Researcher: Which surface of the target, the HTH-type transcriptional repressor YtrA, does this minibinder cover?

Target: MQFNTLSPIYLQIAQYMHDLILNRVWNDGERIPSVRDMAMELEVNPNTVIRTYALLQDEGTLENQRGIGYFTAKDARSLVLKQRRERFFKKEVPALLSTMETLGLTMEDLQKYAEHSRQEGDDHEDKSQEE

Starting binder: GLSAEEKAKIFEEVTPEHENYKDDTIANIIEQYLDLFGLGAEEFKDYDFTKLSREELIDIAAFIMTVNADDDDGFFSPEAAEKVKNKINEVIAQ

Predicted structure:
Amino acid sequence: MQFNTLSPIYLQIAQYMHDLILNRVWNDGERIPSVRDMAMELEVNPNTVIRTYALLQDEGTLENQRGIGYFTAKDARSLVLKQRRERFFKKEVPALLSTMETLGLTMEDLQKYAEHSRQEGDDHEDKSQEE
Amino acid sequence: GLSAEEKAKIFEEVTPEHENYKDDTIANIIEQYLDLFGLGAEEFKDYDFTKLSREELIDIAAFIMTVNADDDDGFFSPEAAEKVKNKINEVIAQ
């Protein structure tokens, strides 16, 4: 995992863990790495991992079972998805619409790009290799 | 490898404003630090940190974070562990 200098490392790890939950790499109610193992895997100070795990525990995404380890909550994915959707519509969509207005783009233009992106995704599976 | 300035900034930013965390979260932070220091298996194995007051929990957690901030290698030293053990025993004895 690569970290940038624009935000605190512990928030970048939180985003990474949210992505693992959203992508079903970690399922709801699943045991996740210990603080020590996560710190070793990410090559970060264990203090940073403790902070990240405390943040996710306090928001309800993780649960700790004393003497056993940390687990994703029973509703972890739905919590993260709800938070991500709220941010998408509250911040990302308005910013996109403002940019489209400045650039003179329409919803039809976006639809055209979406259709193009699906065609490129479908074309990747058997012809995308190093040439 | 974080620099001293980066470590200090991380502790300042990620040091819980302890009034923002639930008491159980702070107790769990303490238990995780004890495990990393090697203190959780014997000295405090059966101690229930959730019985401490919020002020006591914050006092212990803040002390651990301060002691651990002086560890240049990011490893939990035996000297730091002894300080942490002594601090917790002082709080418990009250």

Modeller: Mainly the target helix running through Pro46, Asn47, Ile50, Arg51, Ala54 and Asp58, along with Val35, Arg36, Asn64, Arg66 and Tyr70 nearby. Every structure and binding outcome here is computed, not measured.

Researcher: The first candidate changes the binder's asparagine 28 to glycine, leucine 36 to methionine and glycine 40 to leucine. Is it predicted to bind more strongly?

Modeller: Yes, and it becomes the running best. In binder helix 2, Gly28 gives up hydrogen bonds to the target's Gln57 and Asn64. Flexible Met36 lies against Arg36 and Pro46, where leucine met Arg36 and Ile50. Loop residue Leu40 newly grazes Arg66. Added nonpolar contact may help, but no single mutation can be credited.

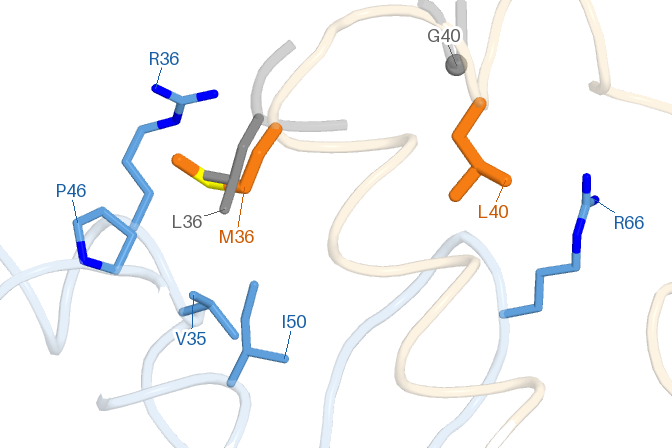
Leucine 36 to methionine and glycine 40 to leucine, with old side chains gray, new ones orange, and target Arg36, Pro46 and Arg66 blue. Dashes in these pictures mark polar contacts in a single prediction; the text goes by what most predictions agree on, which may be fewer bonds.

Researcher: With tyrosine 33 to phenylalanine and aspartate 46 to tyrosine, is binding tighter than for the running best?

Modeller: No, predicted binding is far weaker, with no reliable pose. Tyr33, in helix 2, hydrogen-bonds to the target's Asn47 and rests on Ile50; phenylalanine lacks the hydroxyl for that bond. The binder's loop residue Asp46 only brushed Arg66.

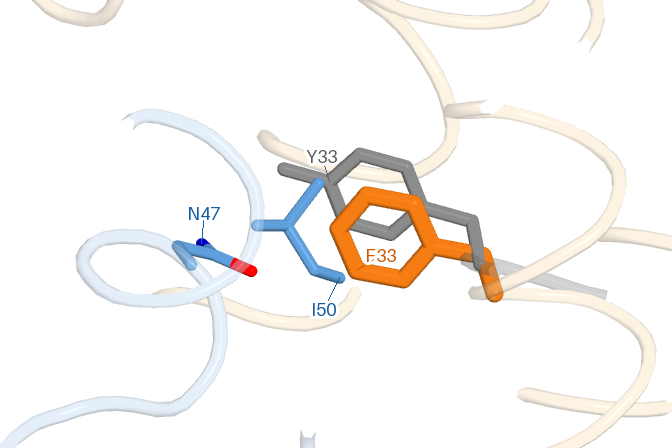
Tyrosine 33 to phenylalanine, with target Asn47 and Ile50.

Researcher: How does pairing tyrosine 33 to phenylalanine with leucine 40 to isoleucine alter recognition?

Modeller: Predicted recognition worsens sharply, again without a dependable pose. Leu40 had only slight contact with the target's Arg66. Both candidates remove the Tyr33 hydroxyl, which suggests it matters, though neither isolates it.

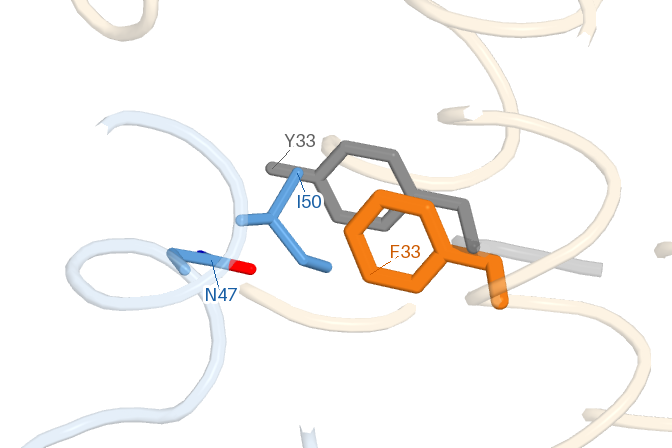
Tyrosine 33 to phenylalanine, beside target Asn47 and Ile50.

Researcher: What do glutamate 13 to arginine and methionine 36 to glutamine do to the strength of the complex?

Modeller: They are predicted to weaken it greatly, leaving the pose uncertain. Glu13, in helix 1, skims the target's Arg51, which an arginine could repel. Glutamine puts a polar amide where Met36 packed against Arg36 and Pro46. Either could be responsible.

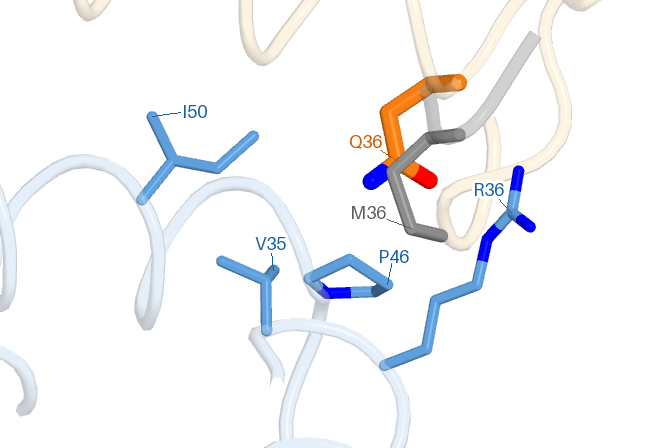
Methionine 36 to glutamine, among target Val35, Arg36, Pro46 and Ile50.

Researcher: Can you tell whether glutamine 32 to histidine, phenylalanine 44 to tyrosine and phenylalanine 76 to tyrosine damage the interface?

Modeller: Yes, predicted binding suffers badly, and no convincing pose emerges. Gln32, in helix 2, fits against the target's Val35, Ile50 and Tyr70, where a rigid ring may sit poorly. In the binder's loops, Phe44 bonds to Arg66 through its backbone and Phe76 covers Pro46; both acquire hydroxyls that may be hard to accommodate.

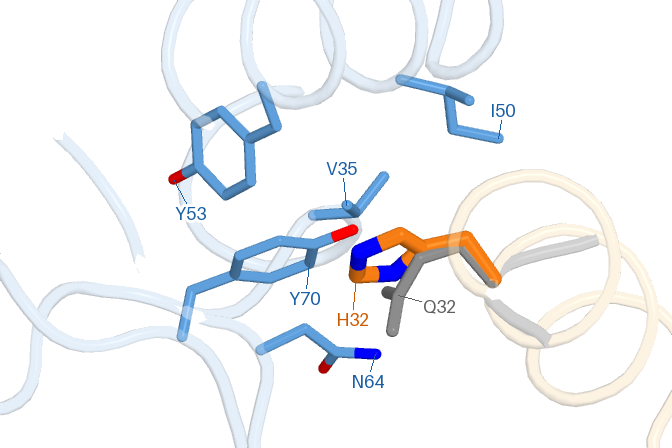
Glutamine 32 to histidine, overlaid on the earlier pose, with target Val35, Ile50 and Tyr70.

Researcher: Is a candidate with aspartate 24 to glutamate and phenylalanine 76 to leucine predicted to bind more strongly?

Modeller: No, more weakly. Position 24, in helix 2, hardly reaches the target's Gln57 either way. Leu76 loses the contact with Pro46, so the likelier cause is removing an aromatic face well suited to a proline ring.

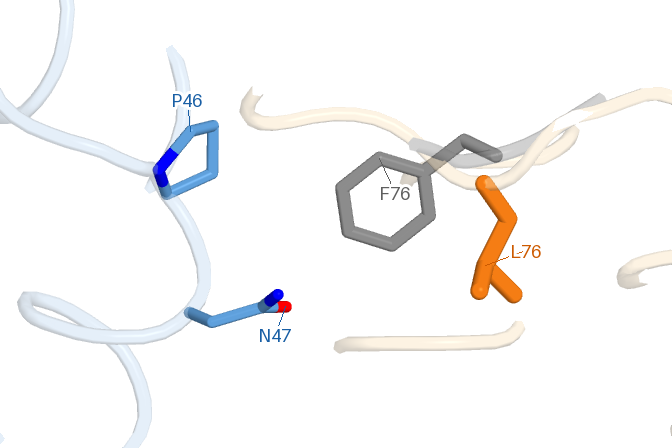
Phenylalanine 76 to leucine, with target Pro46 and Asn47.

Researcher: Do aspartate 24 to isoleucine, glutamine 32 to asparagine and lysine 45 to arginine tighten binding?

Modeller: No, modelled binding is much weaker, with no trustworthy pose. Shorter asparagine may not fill Gln32's place against the target's Val35, Ile50 and Tyr70. Asp24 was peripheral, and loop residue Lys45 held Arg66 through its backbone, which arginine could also do.

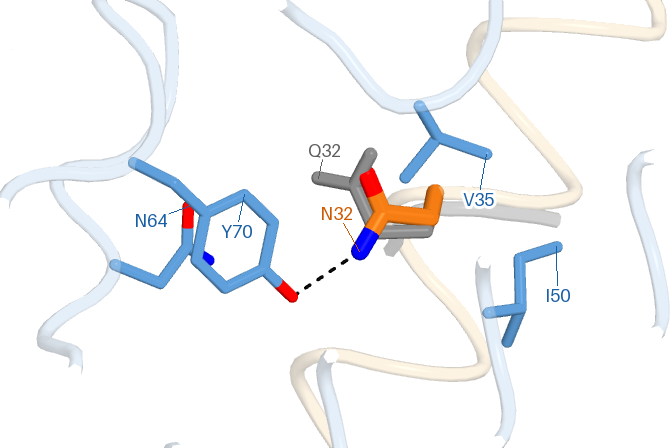
Glutamine 32 to asparagine, with target Val35, Ile50, Asn64 and Tyr70.

Researcher: How do histidine 18 to isoleucine and aspartate 59 to glutamate alter recognition?

Modeller: Predicted recognition improves greatly, making this the running best. Neither position, in helices 1 and 3 respectively, steadily touches the target before or after. Elsewhere, the binder's Glu17 gains packing on Arg51, while its Glu31 loses a salt bridge to Arg66. The contacts don't explain so large a gain; an effect on the binder's own fold is possible.

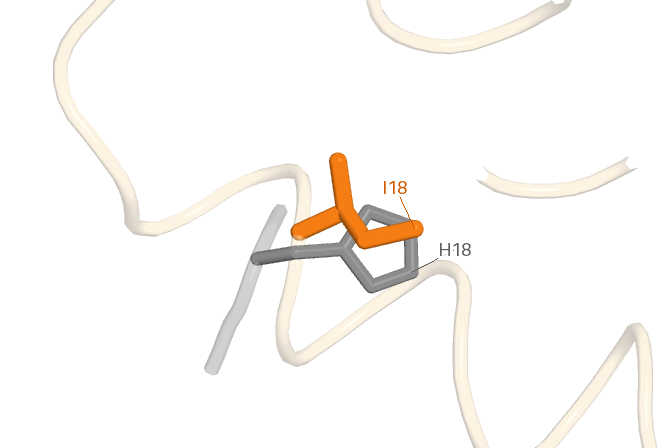
Histidine 18 to isoleucine, with no target residue close enough to draw.

Researcher: What do valine 14 to histidine and phenylalanine 37 to tyrosine do to the complex's strength?

Modeller: Nothing notable is predicted, so the running best stays. These positions, in helices 1 and 2, make no lasting target contact in either form. The binder's Glu31 regains its salt bridge to Arg66 while Leu40 loses its packing there.

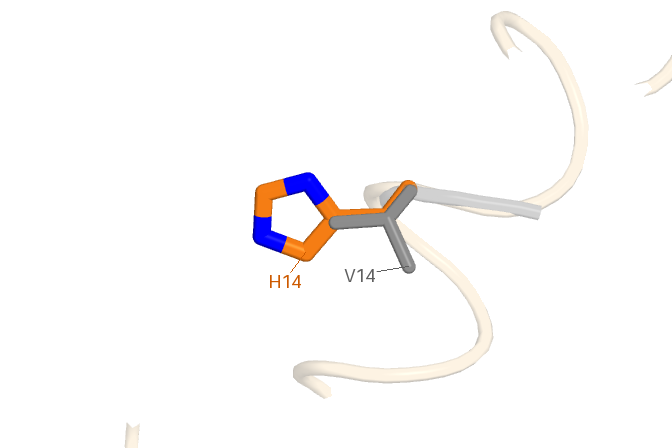
Valine 14 to histidine, with no target residue within drawing range.

Researcher: Would isoleucine 29 to aspartate, glutamine 32 to glutamate and aspartate 48 to arginine harm the interface?

Modeller: Yes, severely in the prediction, which settles on no firm pose. In helix 2, Ile29 rests on the target's Ala54, and Gln32 on Val35, Ile50 and Tyr70. Burying negative charges on that largely nonpolar patch is probably costly. The loop's Asp48 lay at the fringe of Arg66, which arginine might repel.

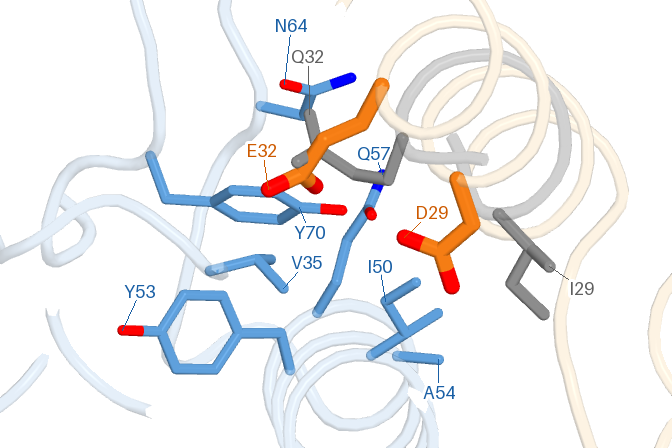
Glutamine 32 to glutamate and isoleucine 29 to aspartate, overlaid on the earlier pose, with target Val35, Ile50, Ala54 and Tyr70.

Researcher: Are glutamate 17 to serine and tyrosine 21 to threonine predicted to give stronger binding?

Modeller: No, far weaker. Glu17, in helix 1, forms a salt bridge with the target's Arg51, which short, neutral serine scarcely reaches. Loop residue Tyr21 covers Ala54, Leu55 and Asp58, whereas threonine just grazes Asp58. New contacts from the binder's Lys22, Ile29 and Glu31 apparently cannot compensate.

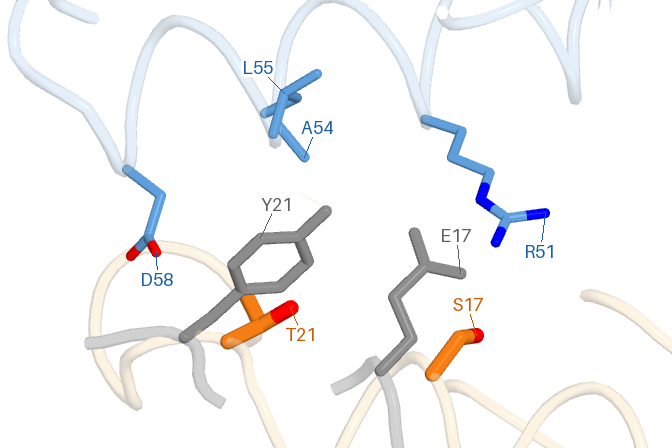
Tyrosine 21 to threonine and glutamate 17 to serine, with target Arg51, Ala54, Leu55 and Asp58.

Researcher: With lysine 22 to arginine, threonine 25 to lysine and asparagine 68 to aspartate, is binding tighter?

Modeller: No, it is predicted to be much weaker, and the pose is unresolved. Loop residue Lys22 hydrogen-bonds with the target's Asp58. So does Thr25, which sits in helix 2 against Ala54, where a long lysine may not fit despite its attractive charge. Asn68, in helix 3, bonded to Asn47 and now becomes charged. Their effects can't be separated.

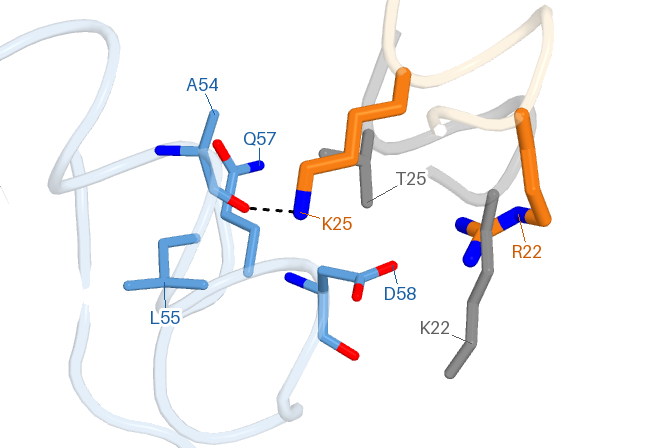
Threonine 25 to lysine and lysine 22 to arginine, with target Ala54, Gln57 and Asp58.

Researcher: How do proline 16 to glutamate and asparagine 68 to alanine alter recognition?

Modeller: Predicted recognition improves, and this becomes the running best. Position 16, in helix 1, has no steady target contact either way. Ala68 gives up the hydrogen bond to Asn47, so that bond seems dispensable. The binder's Met36 gains Val35 packing and a backbone bond to Arg36, while Tyr21 leaves Leu55. Both new residues suit helices, which may contribute.

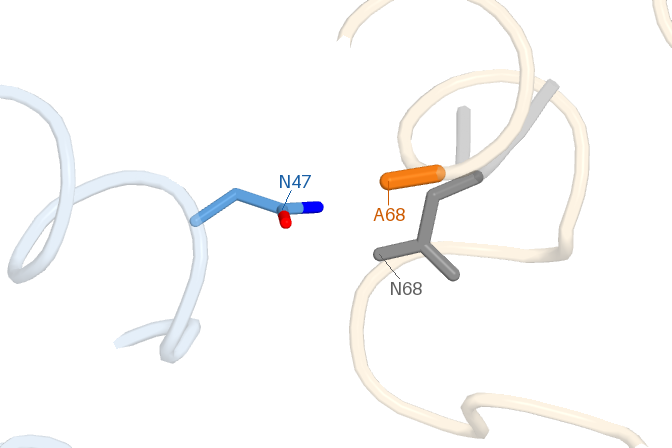
Asparagine 68 to alanine, beside target Asn47.

Researcher: What do valine 14 to histidine and phenylalanine 75 to asparagine do to the complex's strength?

Modeller: Nothing notable in the prediction, and neither is kept. Position 14 and loop position 75 stay clear of steady target contact, which may be why both tolerate polar replacements.

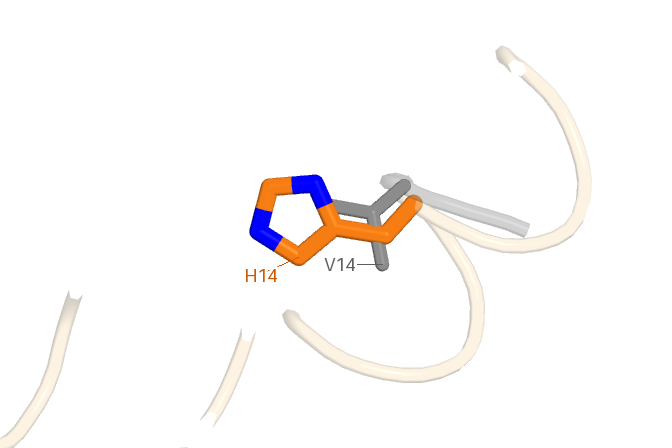
Valine 14 to histidine, with no target residue near enough to show.

Researcher: Can you say whether threonine 25 to glutamate and methionine 36 to aspartate damage the interface?

Modeller: Yes, predicted binding suffers heavily, with no credible pose. Glutamate puts a negative charge beside the target's Asp58, where Thr25 made a hydrogen bond. Aspartate might attract Arg36, but lacks Met36's nonpolar reach toward Val35. Either could contribute.

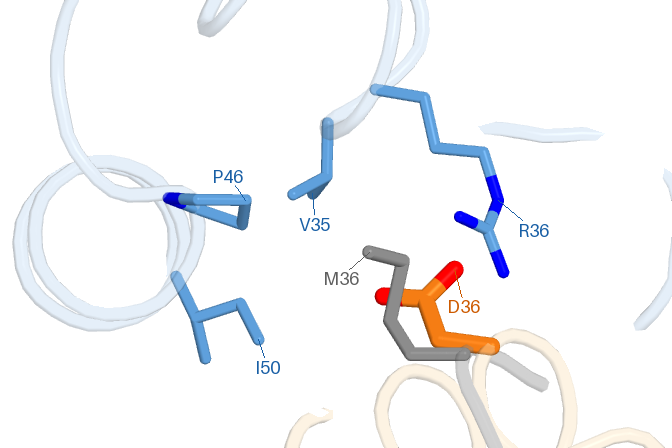
Methionine 36 to aspartate, overlaid on the earlier pose, with target Val35, Arg36, Pro46 and Ile50.

Researcher: Are threonine 15 to serine and isoleucine 26 to leucine predicted to strengthen binding?

Modeller: No, it appears comparable, so the running best stands. These are conservative mutations in helices 1 and 2, without steady target contact before or after.

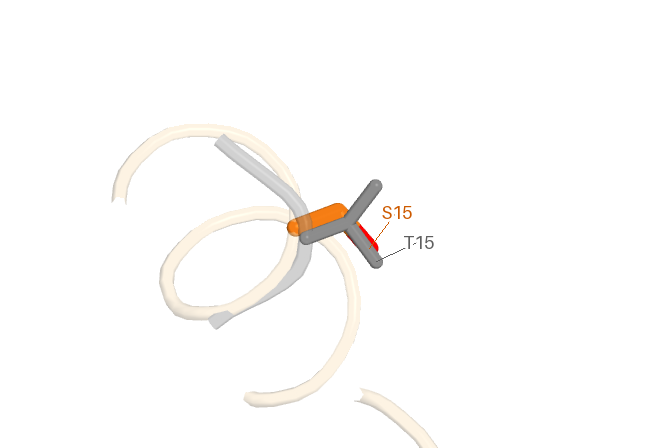
Threonine 15 to serine, with no target residue close enough to draw.

Researcher: Which design is best overall?

Modeller: The one carrying Glu16, Ile18, Gly28, Met36, Leu40, Glu59 and Ala68. It is predicted to bind far better than the start, with a confidently modelled interface.

Final binder: GLSAEEKAKIFEEVTEEIENYKDDTIAGIIEQYLDMFGLLAEEFKDYDFTKLSREELIEIAAFIMTVAADDDDGFFSPEAAEKVKNKINEVIAQ

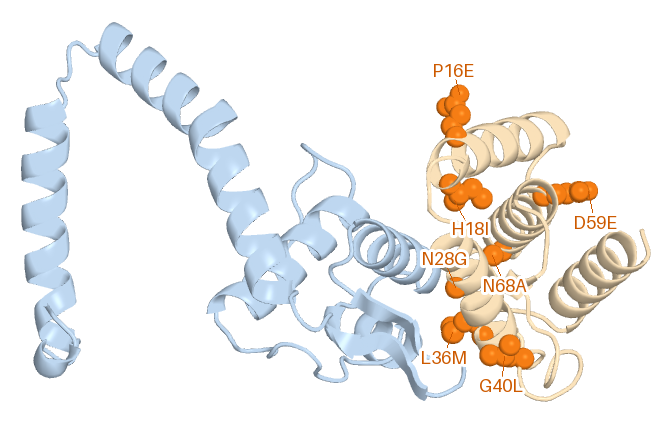
The final complex, with the target pale blue, the binder pale orange, and side chains that differ from the start as orange spheres.

Researcher: What does this target want from a binder?

Modeller: The predictions favor keeping the contacts of helix 2: small, hydroxyl-bearing Thr25 by the target's Ala54 and Asp58, nonpolar Ile29 on Ala54, neutral Gln32 against Val35, Ile50 and Tyr70, Tyr33 bonding to Asn47, and hydrophobic Met36 by Val35 and Arg36. Around these, they favor acidic Glu17 opposite Arg51, Tyr21 and Lys22 at Asp58, and aromatic Phe76 on Pro46. The binder's Glu31, Leu40 and loop backbone at 44, 45 and 47 hold Arg66.

They disfavor new charges at binder positions 25, 29, 32 and 36, reshaping Gln32, removing the Tyr33 hydroxyl, and shrinking residues 17, 21 or 76. Since mutations always came in groups, each of these preferences remains an inference.